# Mutations in a nanobody against an antibiotic biosynthesis monooxygenase

The starting design is a nanobody modelled against helices and adjoining loops of an antibiotic biosynthesis monooxygenase from Alphaproteobacteria. Every structure and binding outcome here is computed rather than measured. Residues are numbered sequentially along each chain, not by an antibody scheme.

Target: MGLHQDARYVVIFKSRIKPEVPGYYELADDLEQLAMDEFRCVARENFRNPNREGVSLSYWQSLDDIKAWKEAAKHRMAHKIGSERWYEDYALEICEIHRSYQMGDHDLG

Starting design: EVQLVESGGGLVQAGGSLRLSCVASGITSISNYMAWYRQPPGNERDWVATIIRRTILYADSVKGRFTVSRDNAKNTLYLQMNSLEPEDTATYYCWDFFRDIWGQGTLVTVSS

Predicted starting complex, target first:
Amino acid sequence: MGLHQDARYVVIFKSRIKPEVPGYYELADDLEQLAMDEFRCVARENFRNPNREGVSLSYWQSLDDIKAWKEAAKHRMAHKIGSERWYEDYALEICEIHRSYQMGDHDLG
Amino acid sequence: EVQLVESGGGLVQAGGSLRLSCVASGITSISNYMAWYRQPPGNERDWVATIIRRTILYADSVKGRFTVSRDNAKNTLYLQMNSLEPEDTATYYCWDFFRDIWGQGTLVTVSS
Repeated sequence: MGLHQDARYVVIFKSRIKPEVPGYYELADDLEQLAMDEFRCVARENFRNPNREGVSLSYWQSLDDIKAWKEAAKHRMAHKIGSERWYEDYALEICEIHRSYQMGDHDLG
Repeated sequence: EVQLVESGGGLVQAGGSLRLSCVASGITSISNYMAWYRQPPGNERDWVATIIRRTILYADSVKGRFTVSRDNAKNTLYLQMNSLEPEDTATYYCWDFFRDIWGQGTLVTVSS
């Protein structure tokens, strides 16, 4: 039950990947693990539909942690070239979480 | 301390072949996340290839002519360069992009 209880911010990364993305999932998985292990990322979720459109959600306690992670990730993506080979398009939003609840959070649940 | 040392550069005639080596020291195994870059004289560094675990991505200008391989027992990454052209003349660098460590470079000169 704790995925949202420790987070104040969510980063929403929307993307459309190219039809062929060799190496993408491997590097993305290792970078996401690094975010959890060394950059104070609290939790993450990833979704991708059959049309190569996806959203990645990452949860954070502070904006400073998000900033540190963005610099580390940029540095580890083999610069711009890797990114240009994998994405057709992308967008990012950083949001503050004002309220969280889930199914079963109260007695009548 | 982790260090990368490139070698195998030199002068070669157009159409020839050369194999570059990048040896890693200070670690027990070479990184899964490596790249080859090159810097032509008077120009910026250009991407050549990226290695992500077993996946290898090549720049369009070298695809089909250059091949990356590695020997984990020797902590060495190789760049086999075939069908060399004068435009391939550059200092070639290997880069561990997870650790952000560059080698010192090795010069390749391709003559007409």

The binder's Tyr33 in CDR1, together with CDR2, covers the target between Pro22 and Asp30. In CDR3, Phe98 lies against target Leu27, Asp30, Leu31 and Arg76, while framework Trp47 and Asp60 reach target Arg85. Each trial mutates the reference, the best design so far, and is compared with it.

## Trial 1: Tyr33→Leu, Ile52→Ala, Tyr58→Ser and Phe98→Tyr

Binder Tyr33 hydrogen-bonds to target Asp30, Ile52 touches target Gly23, Leu27 and Trp86, and Tyr58 has a backbone hydrogen bond with target Arg85. Phe98 covers the target's Leu27 and Leu31.

Together, the mutations are predicted to improve binding, and the variant becomes the reference. The pose shifts: Tyr98 meets target Leu34 and hydrogen-bonds to Asp37, leaving Leu27 and Leu31 to binder Phe97. Leu33 touches target Leu27, Ala52 touches target Glu26, and Ser58 has no steady partner. The framework trades target Arg85 for Lys80 and Gly82. No single mutation can take the credit.

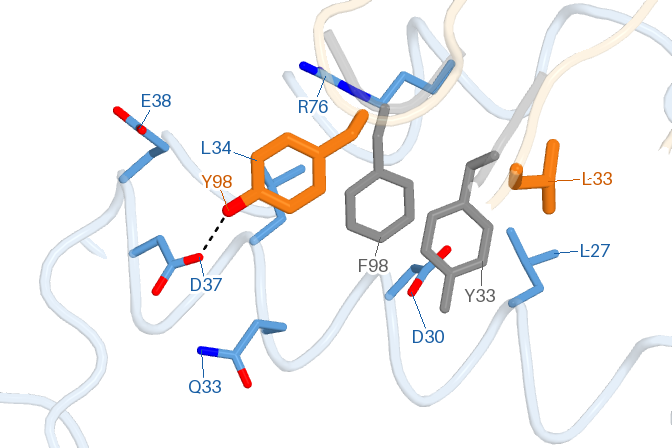
Phe98→Tyr and Tyr33→Leu near target Leu27, Leu34 and Asp37, with the old binder laid onto the new pose (old side chains gray, new ones orange, target residues blue). Each close-up shows one of several predicted models, with close polar atoms joined by dashes; a bond that most other predictions lack is treated as absent in the text.

## Trial 2: Thr55→Met and Phe97→Asp

Binder Thr55 hydrogen-bonds to target Glu26, and Phe97 rests against target Leu27, Leu31 and Arg76. The variant comes out far behind in the prediction and has no reliable pose. A carboxylate beside two leucines is a plausible cause, although methionine also removes the hydroxyl at position 55.

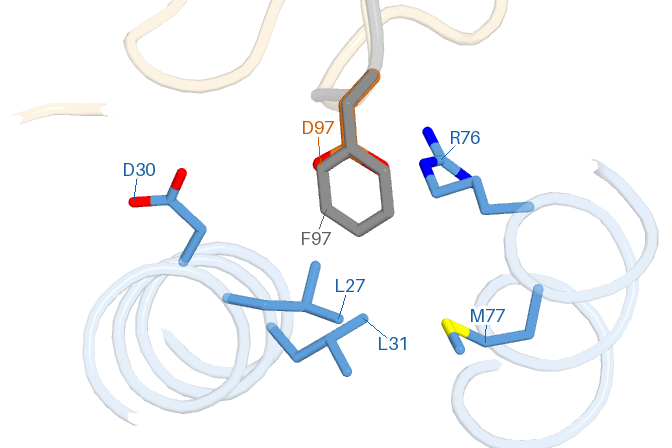
Phe97→Asp, laid onto the reference pose, near target Leu27, Leu31 and Arg76.

## Trial 3: Phe97→Leu

Leucine replaces the binder ring that spans target Leu27, Leu31 and Arg76. This mutation is expected to hurt. Leu97 keeps the backbone hydrogen bond to Arg76 but loses the packing, and binder Tyr37 moves from target Lys80 to His79. Hydrophobicity alone seems insufficient without the ring's reach and flat face.

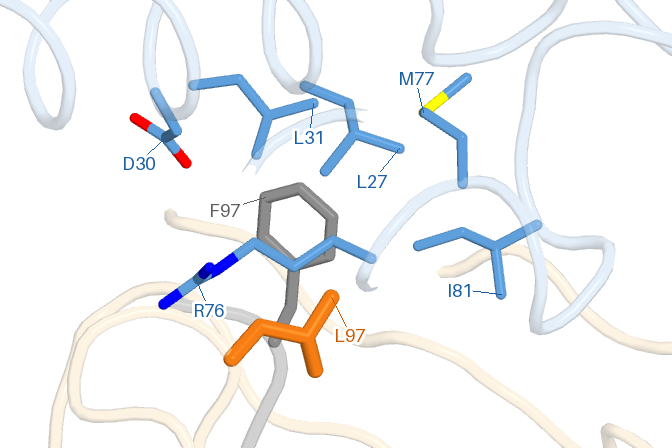
Phe97→Leu beside target Leu27, Leu31 and Arg76.

## Trial 4: Thr50→Arg, Phe97→Asp, Tyr98→Lys and Asp100→Asn

Binder Thr50 hydrogen-bonds to the backbone of target Ile81, Tyr98 to target Asp37, and Asp100 to target His75, while Phe97 covers the target's leucines. The combination is predicted to impair binding severely, and the binder cannot be placed with confidence. Putting charges in place of both aromatic rings probably suits this nonpolar patch poorly, but the effects are not separated.

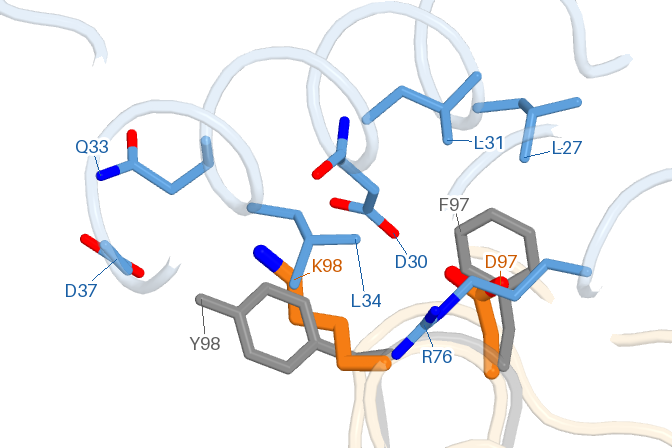
Tyr98→Lys and Phe97→Asp, laid onto the reference pose, near target Leu31, Leu34 and Asp37.

## Trial 5: Leu57→Ile and Asp100→Tyr

Binder Leu57 touches target Pro22, Gly82 and Ser83. Asp100 hydrogen-bonds to target His75 and lies against Arg76. The pair underperforms badly in silico, leaving the pose uncertain. Tyrosine may not fit where a small acid sits, or isoleucine's branching may disturb the loop contacts.

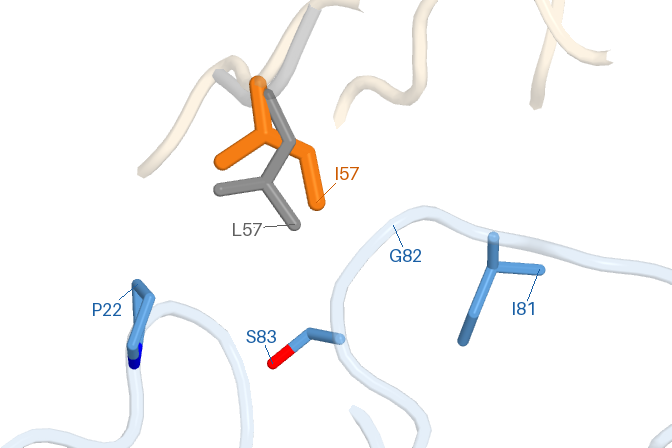
Leu57→Ile, laid onto the reference pose, near target Pro22, Gly82 and Ser83.

## Trial 6: Ala52→Tyr

Binder Ala52, which touches target Glu26, becomes a large aromatic residue. The variant is predicted to bind far more weakly. No dependable complex emerges, so crowding of the ring against the target helix is only an inference.

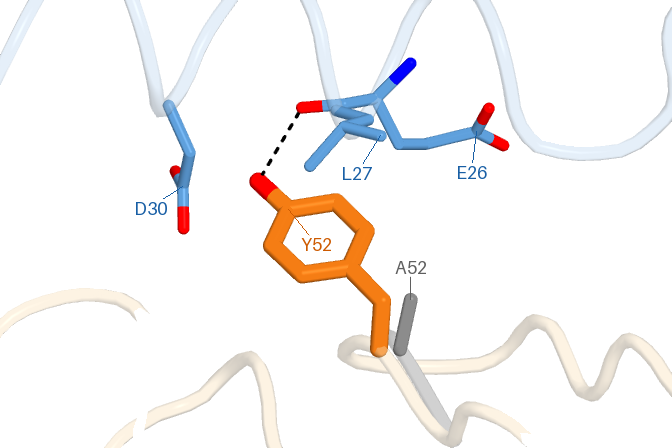
Ala52→Tyr beside target Glu26, Leu27 and Asp30.

## Trial 7: Tyr98→Trp

Binder Tyr98 touches target Leu34 and hydrogen-bonds to Asp37. With tryptophan there, the design outperforms the reference in silico and replaces it. Trp98 gives up that hydrogen bond but lies across target Gln33, Leu34, Asp37 and Glu38, keeping its backbone bond to Arg76. Binder Phe97 now reaches Leu34 too. Broader coverage of the helix probably outweighs the polar losses, which include binder Arg53's salt bridge with target Asp29.

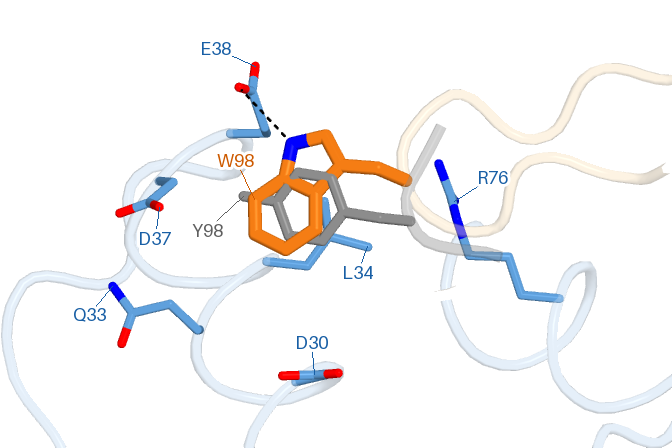
Tyr98→Trp beside target Gln33, Leu34, Asp37 and Glu38.

## Trial 8: Thr50→Phe and Phe97→Thr

Binder Thr50 hydrogen-bonds to the target's Ile81 backbone, and Phe97 contacts target Asp30, Leu31, Leu34 and Arg76. These mutations are expected to hurt greatly, and the model gives no trustworthy placement. Either could be responsible, since a phenyl ring cannot make that hydrogen bond and threonine offers little nonpolar surface.

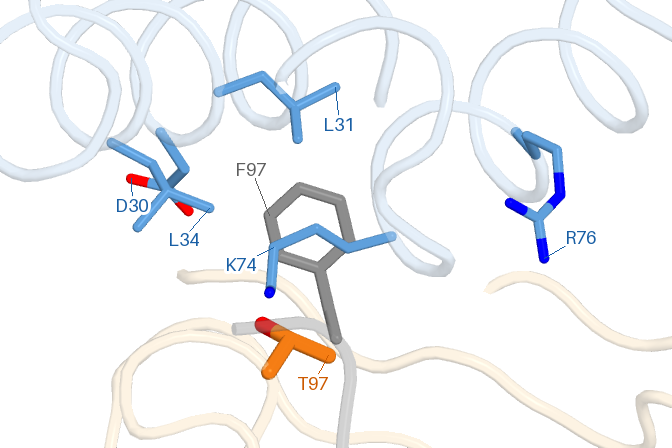
Phe97→Thr beside target Leu31, Leu34 and Arg76.

## Trial 9: Trp98→His

Histidine replaces the binder indole that covers target Gln33, Leu34, Asp37 and Glu38. In the prediction, this variant falls far behind. His98 retains only the Leu34 contact and the backbone hydrogen bond to target Arg76. Its smaller, more polar ring apparently covers too little of the helix.

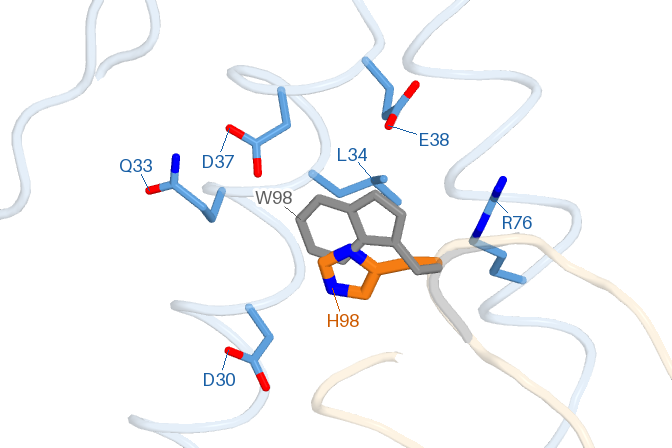
Trp98→His beside target Gln33, Leu34, Asp37 and Glu38.

## Trial 10: Phe97→Ile

Binder Phe97, set against target Asp30, Leu31, Leu34 and Arg76, becomes isoleucine. Much weaker binding is predicted, with no well-defined pose. Like leucine, isoleucine lacks the ring, and its branch next to the backbone may additionally distort CDR3.

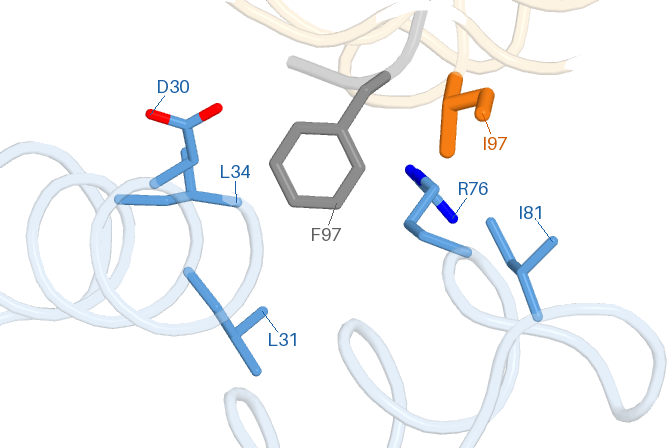
Phe97→Ile beside target Leu31, Leu34 and Arg76.

## Trial 11: Arg99→Pro

Binder Arg99 only grazes target Arg76. Proline here is predicted to impair binding sharply, and the complex becomes uncertain. So slight a contact does not explain the result. Proline's constrained backbone may disrupt the loop that positions binder Phe97, Trp98 and Asp100.

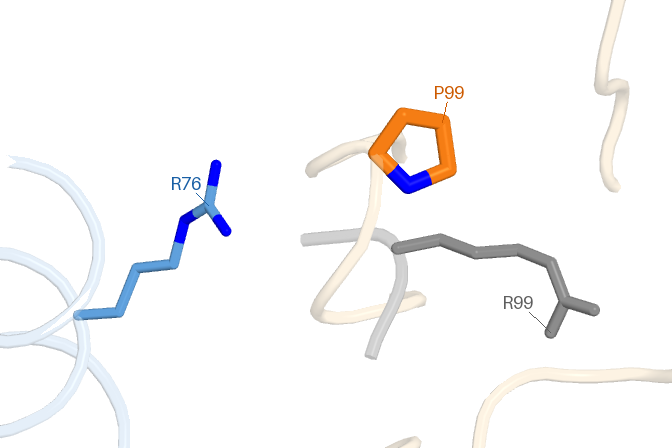
Arg99→Pro beside target Arg76.

## Trial 12: Thr55→Tyr

Binder Thr55 touches target Gly23 and hydrogen-bonds to Glu26. The tyrosine variant underperforms in silico. Tyr55 contacts both residues but makes no hydrogen bond to Glu26. That loss is a likely cause, even though binder Arg53 gains a salt bridge to the same glutamate.

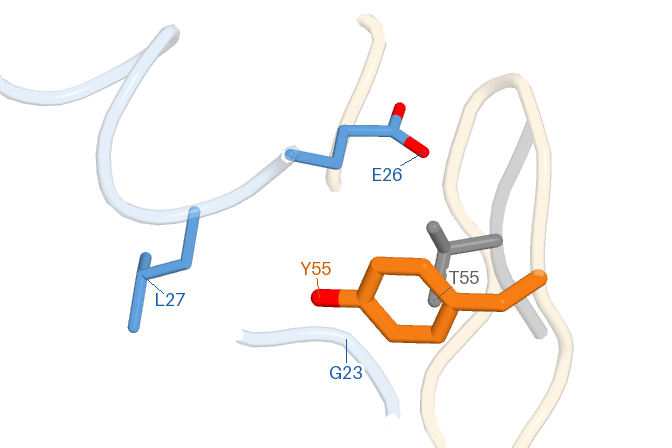
Thr55→Tyr beside target Gly23, Glu26 and Leu27.

## Trial 13: Asn32→Arg and Ala52→Ile

Binder Asn32 has no consistent partner, and Ala52 touches target Glu26. The variant is predicted to bind more tightly and becomes the reference. Arg32 forms a salt bridge with target Asp30, while Ile52, the starting residue restored, meets target Gly23 and Glu26. Binder Arg53 regains its bridge to target Asp29. Positive charge facing the acidic helix and fuller packing could both contribute, and neither mutation is tested alone.

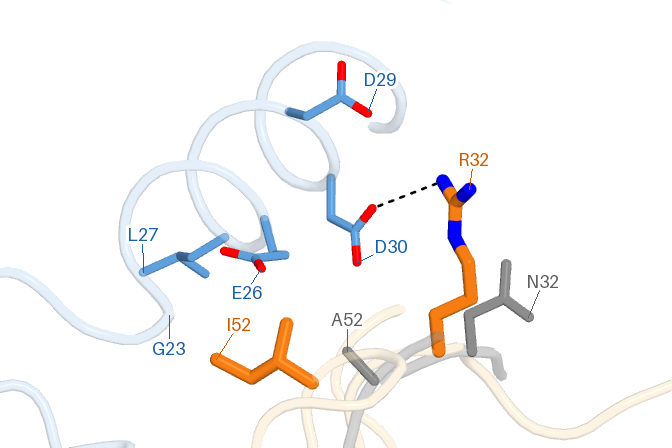
Ala52→Ile and Asn32→Arg near target Gly23, Glu26, Asp29 and Asp30.

## Trial 14: Ile52→Ser and Trp95→Ser

Binder Ile52 contacts target Gly23 and Glu26, and Trp95 lies against target Arg76, His79 and Ile81. The double mutant comes out far behind in the prediction, without a credible pose. Serine probably leaves gaps in the packing, though the cost cannot be divided between the sites.

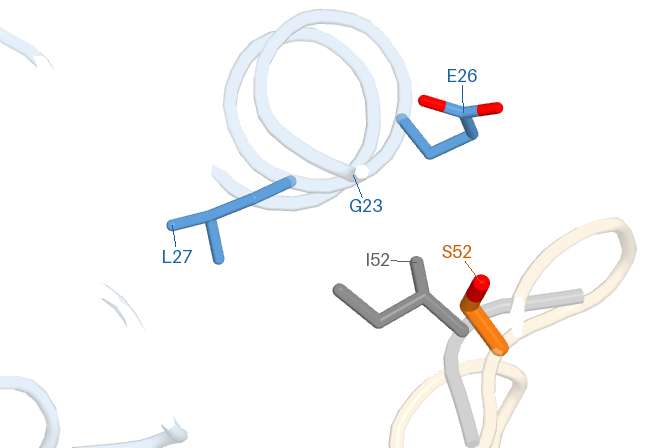
Ile52→Ser, laid onto the reference pose, near target Gly23, Glu26 and Leu27.

## Trial 15: Arg32→Phe, Ile52→Asp, Phe97→Pro and Asp100→Asn

Binder Arg32 pairs with target Asp30, Ile52 touches target Glu26, Phe97 covers the target's leucines, and Asp100 hydrogen-bonds to target His75 and His79. The set is expected to hurt severely, and no reliable arrangement is found. Possible causes include the lost salt bridge, the missing Phe97 ring and a new acid beside Glu26.

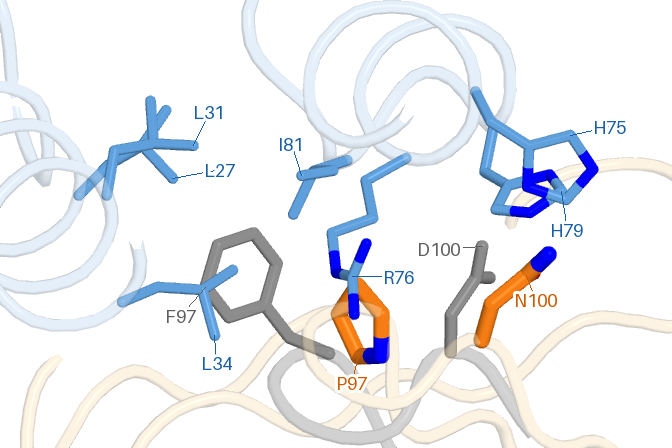
Phe97→Pro and Asp100→Asn, laid onto the reference pose, near target Leu31, His75, Arg76 and His79.

## Trial 16: Leu33→Asp and Thr55→Ala

Binder Leu33 now touches target Ile81, and Thr55 hydrogen-bonds to target Glu26. In silico, the variant underperforms by a wide margin. Asp33 sits close to the like-charged target Asp30, Ala55 only brushes target Gly23, and binder Thr50 loses its hydrogen bond to Ile81. Repulsion and lost hydrogen bonds may both contribute.

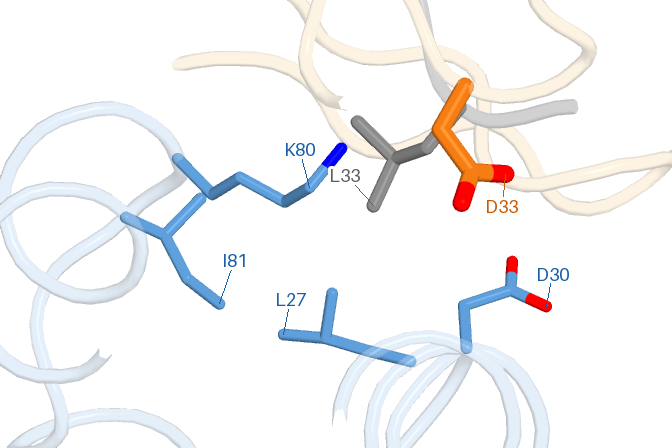
Leu33→Asp near target Leu27, Asp30, Lys80 and Ile81.

## The final design and what the target favors

The best design is the reference from trial 13, predicted to bind far more tightly than the start and with a confidently modelled interface. It carries Asn32→Arg, Tyr33→Leu, Tyr58→Ser and Phe98→Trp.

Final design: EVQLVESGGGLVQAGGSLRLSCVASGITSISRLMAWYRQPPGNERDWVATIIRRTILSADSVKGRFTVSRDNAKNTLYLQMNSLEPEDTATYYCWDFWRDIWGQGTLVTVSS

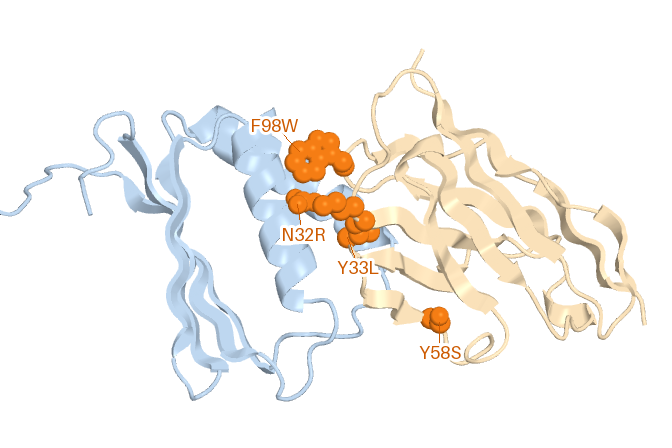
The final complex, with the target pale blue, the binder pale orange and side chains that differ from the start as orange spheres.

The predictions favor an aromatic core in CDR3. Single mutations give the clearest support to phenylalanine at binder position 97, over target Leu27, Leu31 and Leu34, and tryptophan at 98, along the helix from Gln33 to Glu38. Both also make backbone hydrogen bonds to target Arg76. Binder Trp95 and Asp100 engage the target between His75 and Ile81, though they are only tested alongside other mutations.

Around this core, the favored design meets the target's acidic Glu26, Asp29 and Asp30 with arginines at binder positions 32 and 53 and a small hydrogen-bonding threonine at 55. Aliphatic side chains at 33, 52 and 57 supply packing, and binder Tyr37, Trp47 and Thr50 hold the target from His79 to Gly82.

The predictions argue against aliphatic replacements at binder position 97, a smaller ring at 98, proline at 99 and tyrosine at 52 or 55. On the less direct evidence of combined mutations, they also disfavor acids at 33, 52 and 97, which would face the target's own acids and leucines.